Target, a rhodanese-like domain-containing protein from Acidimicrobiales: MGQADRRRTTVAELLAEARRGLRRFGPEELAAALNAGPGTDPVPGSDARPLVIDIRDRDDRERTGMIPGSVSIPLLVLEWRCDPTAGHSHPAVQSLDQPLVTVCNEGYTSSFAAASLKRLGFEQAADLEGGVGGWGAAGLPLVQPSPPA

Starting nanobody, numbered sequentially along its chain: QVQLVESGGGLVQPGGSLRLSCAASGFKGDVVYMAWFRQAPGKEREGVSWLIFYVNQPTYVDSVKDRFTISRHNANNTVYLQMNMLKPEDTAIYYCAAAEIFKENGKYKLQYYWGQGTQVTVSS

Co-folded model of the target and the binder:
Amino acid sequence: MGQADRRRTTVAELLAEARRGLRRFGPEELAAALNAGPGTDPVPGSDARPLVIDIRDRDDRERTGMIPGSVSIPLLVLEWRCDPTAGHSHPAVQSLDQPLVTVCNEGYTSSFAAASLKRLGFEQAADLEGGVGGWGAAGLPLVQPSPPA
Amino acid sequence: QVQLVESGGGLVQPGGSLRLSCAASGFKGDVVYMAWFRQAPGKEREGVSWLIFYVNQPTYVDSVKDRFTISRHNANNTVYLQMNMLKPEDTAIYYCAAAEIFKENGKYKLQYYWGQGTQVTVSS
């Protein structure tokens, strides 16, 4: 008696699916967006700069530094700290229309994170191609994280 | 054409102060940061301080922290380096640097610029 061969989804297919319809910034493009004032490349219903969310652990943030102006929301708690109905929203996450840009070391896990935020209603969620590594390689500034309170 | 012009260098006794200025002009796009570097005789050029424009955040190398302050003019791309409690090891040529982001042919480019330098000498 034969059984049908098992079908499965590979990690590459999961990543491709997460990236379908996802905005992905290059490092220079993100730097330009962060340096632009309201209305330089206007998004209807938004006049805020992107919020960069560093989803890495403390060890990685300390090792490389962080993109200036970014906030730390580790991947494990990301959805809870962004969803306004959860009661634990990070103070910098202020609106479903806000452009949120997730970053990790090399730009893989951040795509899953950004797709998850889109499912929560953050339609402007995006990630950084190449991650913090690509940002630094482009010669853009990195700063040490603030000490814990 | 982008120009960075440093001024304010000179000779000062140990413990003294100087204020360097860097007047920048000619940018096509946005300034990401402006910075001060220095090069002492026989040594490689090293970073001293950066001002990251979009967050107005200063940073410093440890050796000048609490002695030097980077700031900028509110209305333009002029940055200052206030140098206090100067030591003989601060003797160097001080260079202003800037990083610019602009769009060219549909693509963002990051471009770096250097000034000509201004001499700071700390000596008895």
């Amino acid at each position: 008696m034969g059984q049908a061969d098992r079908r499965r989804t590979t990690v590459a297919e999961l990543l491709a699916e997460a990236r379908r319809g996802l905005r992905r910034f290059g490092p220079e493009e993100l730097a330009a967006a962060l340096n632009a004032g309201p209305g330089t490349d206007p998004v209807p219903g938004s006049d805020a700069r992107p919020l960069v969310i560093d989803i890495r652990d403390r060890d990685d943030r300390e090792r490389t530094g962080m993109i200036p102006g970014s906030v730390s929301i580790p991947l494990l708690v990301l959805e809870w700290r962004c969803d306004p109905t959860a009661g634990h929203s990070h103070p910098a996450v202020q609106s479903l229309d806000q452009p949120l840009v997730t970053v990790c070391n090399e730009g893989y896990t951040s795509s899953f994170a950004a797709a998850s935020l889109k499912r929560l209603g953050f339609e402007q969620a995006a990630d950084l191609e190449g991650g913090v590594g690509g940002w630094g390689a482009a010669g853009l500034p990195l700063v040490q994280p603030s000490p814990p309170a | 054409q982008v120009q960075l012009v440093e001024s304010g260098g000179g000779l000062v006794q140990p413990g003294g102060s100087l204020r360097l200025s860097c007047a920048a002009s000619g940018f096509k796009g946005d300034v990401v940061y402006m910075a001060w570097f220095r090069q002492a005789p026989g040594k490689e050029r090293e970073g001293v301080s950066w001002l990251i424009f979009y967050v107005n955040q200063p940073t410093y190398v440890d050796s000048v922290k609490d002695r030097f302050t980077i700031s900028r003019h509110n209305a333009n791309n002029t940055v200052y380096l206030q140098m206090n409690m100067l030591k003989p090891e601060d003797t160097a040529i001080y260079y202003c640097a800037a990083a610019e982001i602009f769009k060219e042919n549909g693509k963002y480019k990051l471009q770096y610029y250097w000034g000509q330098g201004t001499q700071v000498t700390v000596s008895s």

All structures and binding effects here come from computation, not measurement.

## Round 1

Q: Binder V31 grazes target N35, I52 rests on target P68 and P141, Y54 contacts target L34, N35, R49 and P68, and Y108 covers target E28, E29 and A32. Is predicted binding increased, decreased or unchanged by V31H, I52W, Y54W and Y108K together?

A: Greatly decreased, so the starting design remains the running best. No reliable binding arrangement emerges. The tryptophans may crowd the interface, but no replacement can be blamed individually.

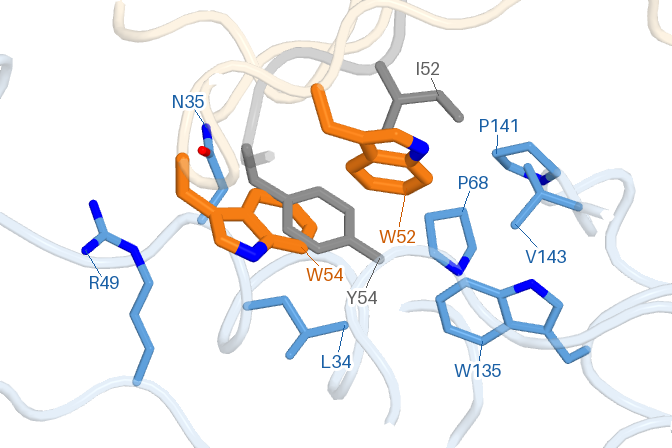
Y54W and I52W near target L34, P68 and P141, with old side chains gray, new ones orange and target residues blue. The close-ups each come from a single predicted structure, whose polar contacts are dashed; the description keeps to bonds found in a majority of the models.

## Round 2

Q: Binder Q111, in CDR3, has no lasting contact with the target. What is the expected outcome of Q111K?

A: Probably unchanged binding, and the replacement is not kept. The lysine also makes no steady contact, so its charge presumably finds no partner.

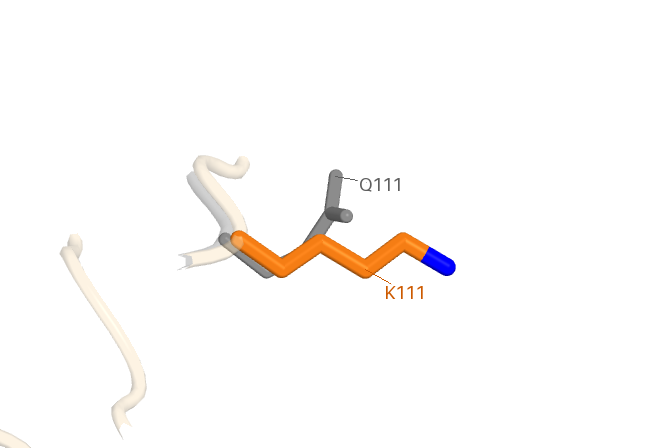
Q111K, with no target residue close enough to draw.

## Round 3

Q: Binder D30, in CDR1, lies against target N35. Does D30G leave predicted affinity where it is?

A: No, predicted affinity increases, and this becomes the running best. Glycine only brushes target N35, so the gain may come from removing a carboxylate that is costly to shield from water.

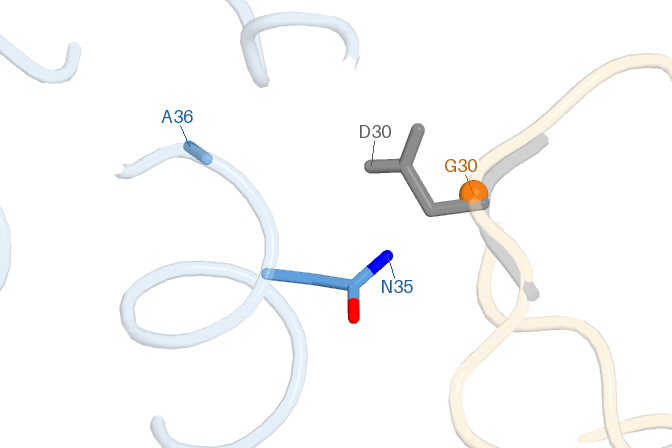
D30G beside target N35 and A36.

## Round 4

Q: Binder V55, in CDR2, leans on target P68. How does modelled binding shift, if at all, with V55N?

A: It hardly shifts, and the running best stands. Asparagine only skims target P68 and G69, suggesting that the valine's nonpolar contact contributes little.

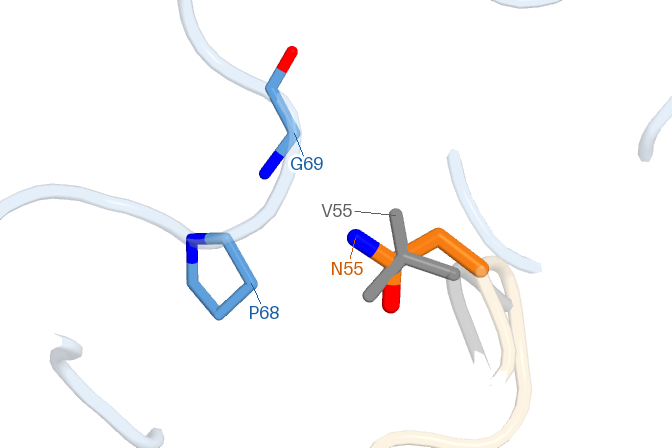
V55N beside target P68 and G69.

## Round 5

Q: Binder V32 and Y33 meet target P141, Y54 hydrogen-bonds to target R49 and P68, and Q57 grazes target P68, G69 and V143. Would V32Q, Y33F, Y54V and Q57S make predicted binding worse or better?

A: Far worse, and all are discarded. The complex cannot be modelled with confidence. Losing the ring at binder position 54 or making position 32 polar could each contribute.

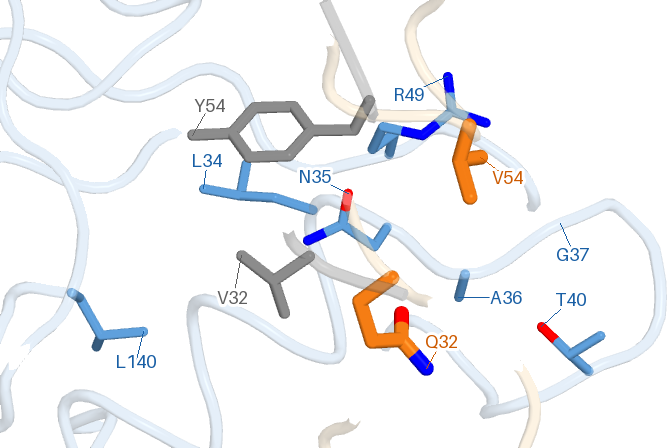
Y54V and V32Q with target L34, N35, R49 and L140.

## Round 6

Q: Binder G30 and T59 lightly touch target N35 and V143 respectively, while binder Y54 and V55 both sit on target P68. How would you classify the computed effect of G30L, Y54V, V55A and T59I on binding?

A: As a large decrease, so none is kept. The binder has no dependable placement. Shrinking neighbouring CDR2 side chains may loosen the fit around target P68, though that effect is not isolated.

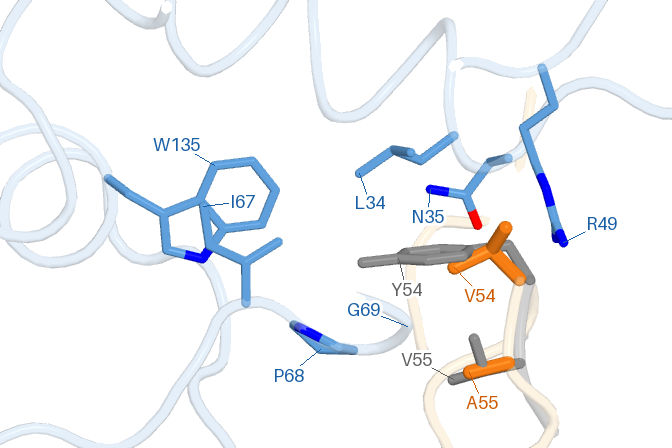
Y54V and V55A with target L34, R49, P68 and W135.

## Round 7

Q: The backbone of binder V31 hydrogen-bonds to target N35, T59 grazes target V143, Y108 covers target E28, E29 and A32, and L110 meets target L140. What is expected from V31Y, T59V, Y108E and L110T?

A: Probably much weaker binding, and the running best holds. No convincing complex is predicted. Binder E108 might be repelled by the target glutamates, and T110 offers less nonpolar surface, but the other replacements could matter too.

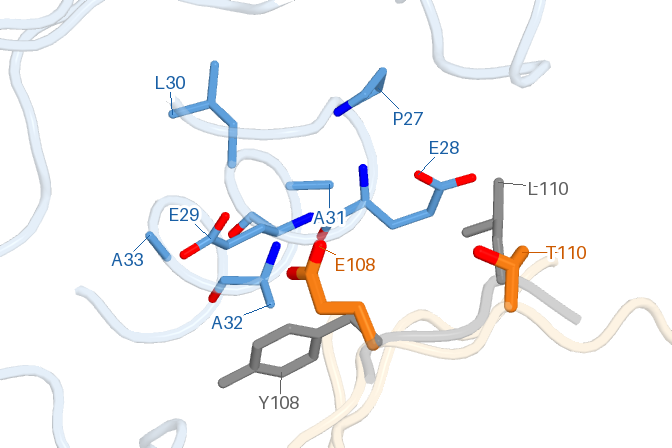
Y108E and L110T, laid onto the earlier design's pose, near target E28, E29 and A32.

## Round 8

Q: Binder Y108, in CDR3, lies along the target helix at E28, E29 and A32. Does Y108S leave predicted affinity intact?

A: Yes, essentially, though it is not adopted. Serine still contacts target E28 and E29 but loses A32, and binder V31 loses its hydrogen bond to target N35. The aromatic ring appears dispensable.

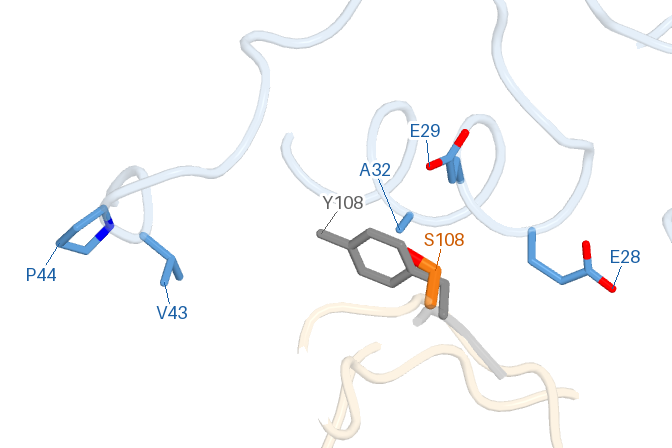
Y108S beside target E28, E29 and A32.

## Round 9

Q: With binder Y108 still on target E28, E29 and A32, how does computed binding shift, if at all, with Y108P?

A: It stays about level, and the running best is unchanged. Proline contacts target E28 and E29, and binder L110 gains target E28, while hydrogen bonds from binder V31 to target N35 and binder Y112 to target G139 disappear. Again, a small residue seems sufficient.

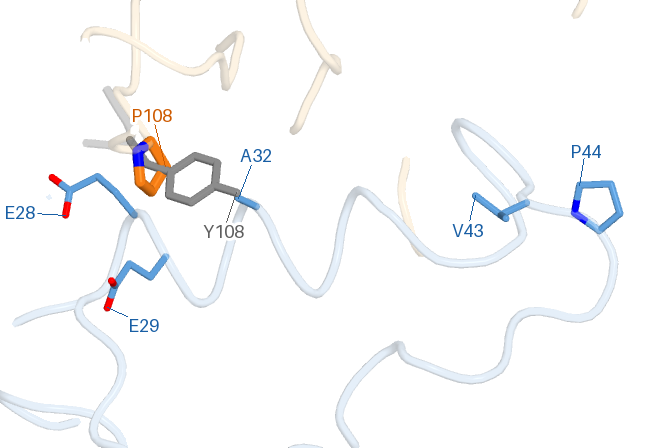
Y108P beside target E28, E29 and A32.

## Round 10

Q: Binder I52 and Y54 share target P68, Y108 lies on the target helix, and L110 touches target L140. Hypothetically, would I52L, Y54I, Y108G and L110F make binding worse or better?

A: Much worse in the prediction, and the set is dropped. With no trustworthy pose, contacts cannot explain why. Most of the new residues are hydrophobic, which hints that shape matters as well.

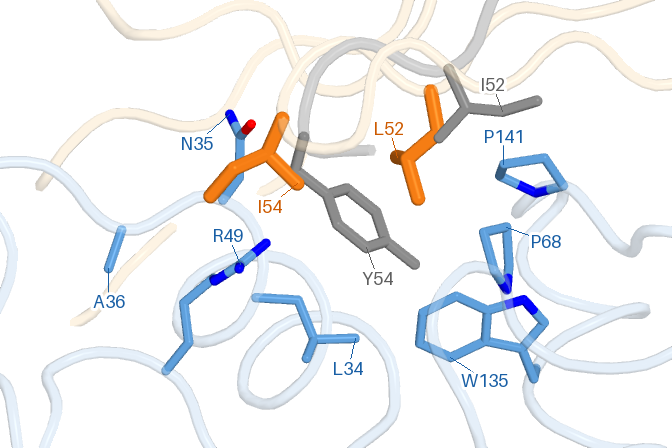
Y54I and I52L with target L34, P68, W135 and P141.

## Round 11

Q: Binder V55 touches target P68, N56 has no steady partner, Y108 covers target E28, E29 and A32, and Y112 hydrogen-bonds to the target backbone at A138 and G139. Is predicted binding increased, decreased or unchanged by V55N, N56G, Y108P and Y112K?

A: Increased, and all four enter the running best. Binder N55 skims target P68 and G69, G56 stays free, P108 meets target E28 and E29, and K112 grazes target G139. These contacts do not explain the gain. V55N and Y108P are each neutral alone, pointing to the other replacements or to the combination.

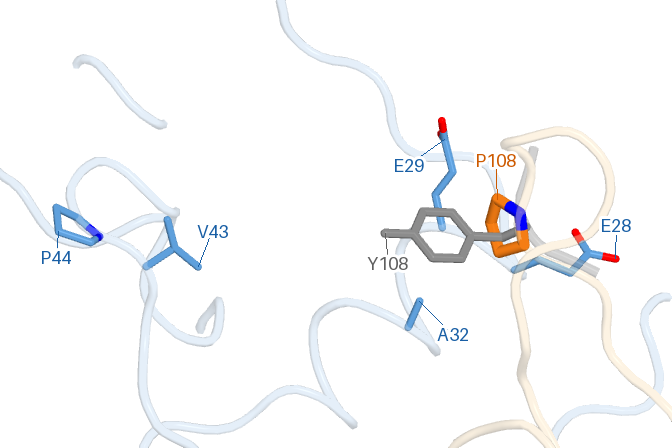
Y108P near target E28, E29 and A32.

## Round 12

Q: Binder G30 grazes target N35, Y54 hydrogen-bonds to target R49 and P68, N55 skims target P68 and G69, and T59 now rests on target V143. What is the expected outcome of G30N, Y54F, N55F and T59L?

A: Probably diminished binding, so none is carried forward. Binder N30 and L59 keep similar contacts, and F55 settles on target P68 and G69. Binder F54 contacts target L34, N35, P68 and W135 without the hydrogen bonds. The missing hydroxyl is a plausible cause, although binder V32 also loses target P141, and binder I101 trades target N35 for A31.

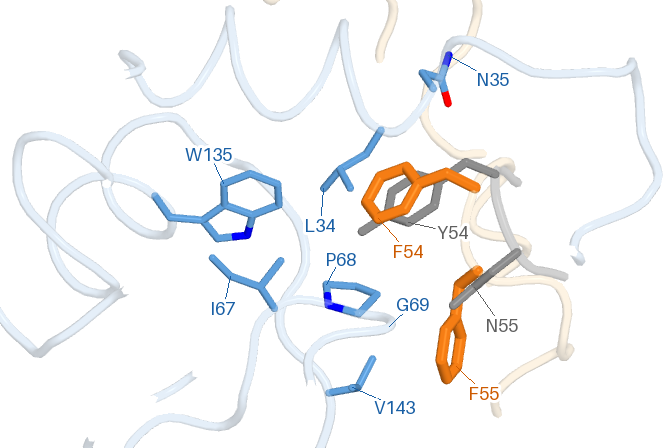
Y54F and N55F with target L34, P68, G69 and W135.

## Round 13

Q: Binder A99, in CDR3, makes no consistent target contact. Does A99L leave modelled affinity as it is?

A: No, modelled affinity rises, giving a new running best. Leucine reaches target L140, probably burying nonpolar surface that alanine is too short to cover. Nearby, binder L110 trades target G139 for E28, which binder I101 releases.

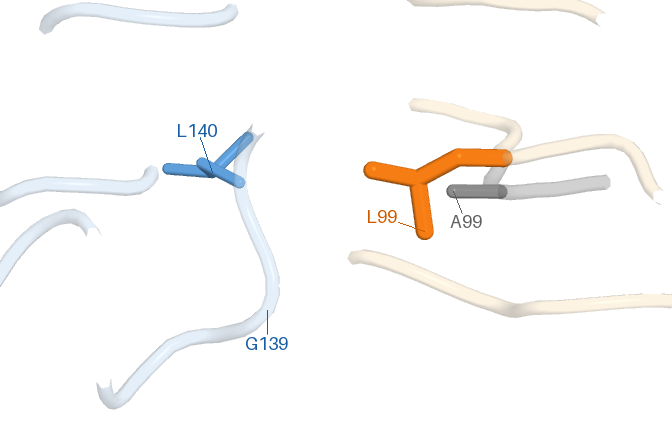
A99L beside target G139 and L140.

## Round 14

Q: Binder Y54 nestles against target L34 and P68, hydrogen-bonding through its backbone to target R49 and through its hydroxyl to the P68 backbone. How does predicted binding shift, if at all, with Y54I?

A: It shifts downward, so tyrosine stays. Isoleucine contacts target L34, P68 and W135 and keeps the R49 bond, but loses the bond to P68. As with phenylalanine, nonpolar contact seems unable to replace the hydroxyl.

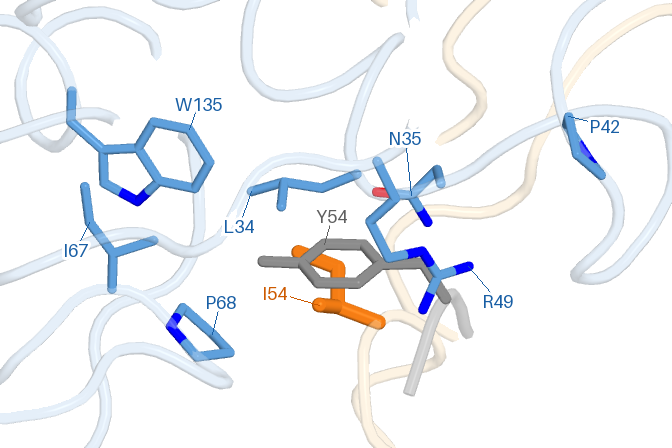
Y54I with target L34, R49, P68 and W135.

## Round 15

Q: Binder I52 rests on target P68 and P141, Q57 on target V143, I101 on target A32 and N35, and P108 on target E28 and E29. Would I52M, Q57L, I101V and P108R make computed binding worse or better?

A: Far worse, and the running best stands. The binder docks differently: M52 moves to target N35, L57 loses contact, V101 only grazes target A32, and R108 forms a salt bridge with target E29. That charge pair apparently cannot make up for the disrupted packing.

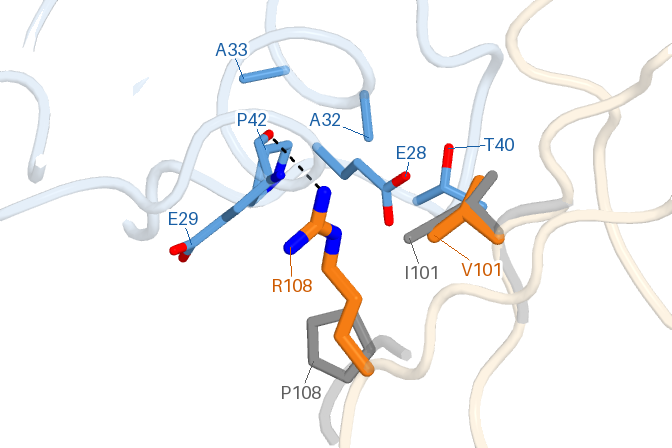
P108R and I101V, with the old binder laid onto the new pose, near target E28, E29 and A32.

## Round 16

Q: Binder I52 touches target P68 and P141, Q57 target V143, and P108 target E28 and E29, while K103 has no steady partner. How would you classify the predicted effect of I52T, Q57S, K103F and P108Y on binding?

A: As a steep decrease, and none is kept. In an altered pose, binder T52 hydrogen-bonds to target E29, S57 is unengaged, F103 takes target P141, and Y108 meets target A31, N35 and P141. Losing binder I52 may favor such rearrangement, but it is never replaced alone.

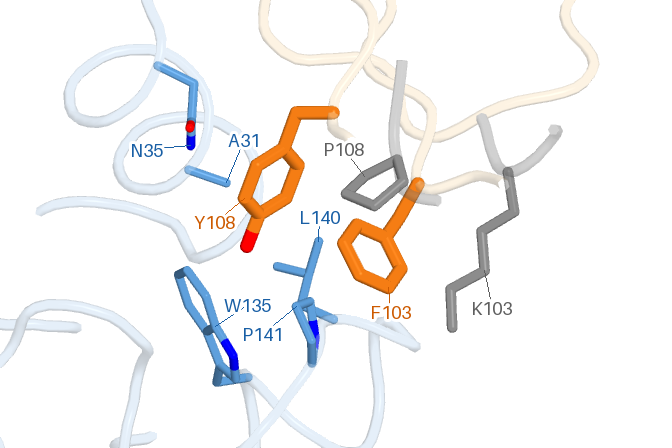
P108Y and K103F, with the old binder laid onto the new pose, near target A31, N35 and P141.

## Round 17

Q: Binder V31, in CDR1, now only brushes target N35. What is the expected outcome of V31N?

A: Probably greatly diminished binding, so valine stays. No reliable complex emerges, which so light a contact does not explain. The branched, nonpolar valine may help hold CDR1 in shape.

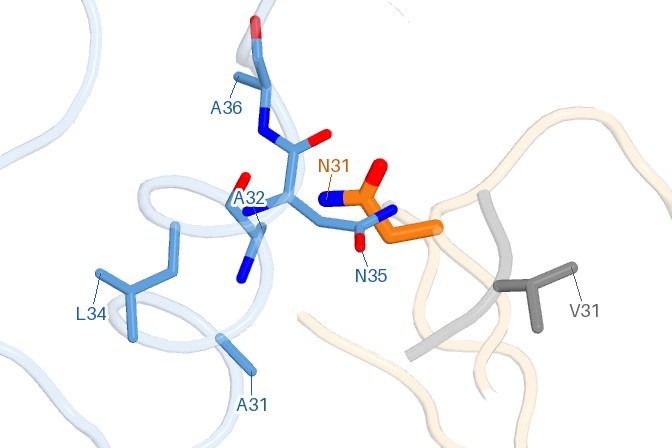
V31N, laid onto the earlier design's pose, near target A32, L34 and N35.

## Round 18

Q: Binder G30 makes glancing contact with target N35. Does G30N leave predicted affinity intact?

A: Yes, roughly, and glycine is retained. Asparagine lies against target N35 and hydrogen-bonds to its backbone, while binder I101 regains target E28. Since asparagine matches glycine, the original aspartate's drawback is more likely charge than size.

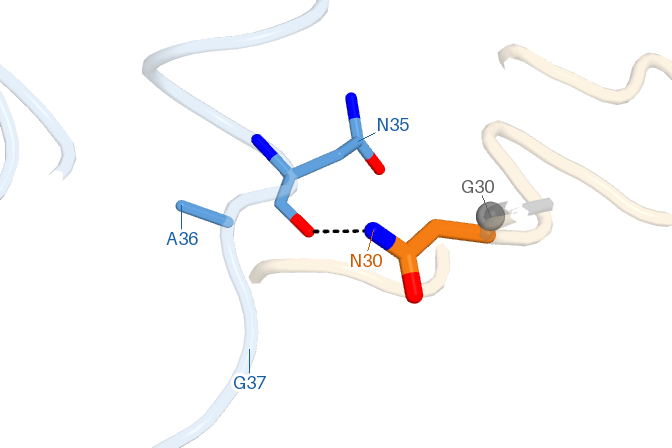
G30N beside target N35, A36 and G37.

## The overall best

The design from round 13 carries D30G, V55N, N56G, A99L, Y108P and Y112K. It is predicted to bind far better than the start, with a confidently modelled interface.

Its sequence: QVQLVESGGGLVQPGGSLRLSCAASGFKGGVVYMAWFRQAPGKEREGVSWLIFYNGQPTYVDSVKDRFTISRHNANNTVYLQMNMLKPEDTAIYYCAALEIFKENGKPKLQKYWGQGTQVTVSS

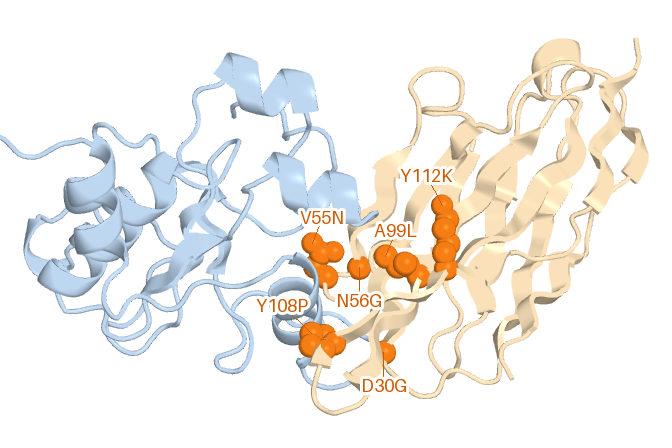
The final complex, with the target pale blue, the binder pale orange and side chains that differ from the start as orange spheres.

## What this target wants

The predictions favor nonpolar packing on the target's loops: binder V32 and Y33 on target P141, I52 against target P68 and P141, and leucines at 99 and 110 on target L140. Binder Q57 and T59 cover target V143, and I101 meets the target helix at A32 and N35.

Single replacements give the firmest guidance on the binder. They favor tyrosine at 54, which combines packing with a hydrogen bond to the target backbone, leucine at 99, valine at 31, and uncharged glycine or asparagine at 30. Position 108 tolerates tyrosine, serine or proline, and 55 accepts valine or asparagine.

The predictions argue against aspartate at binder position 30, asparagine at 31, and replacing Y54. Replacing I52 or placing an acid at 108 also looks risky, though that evidence comes only from combined replacements.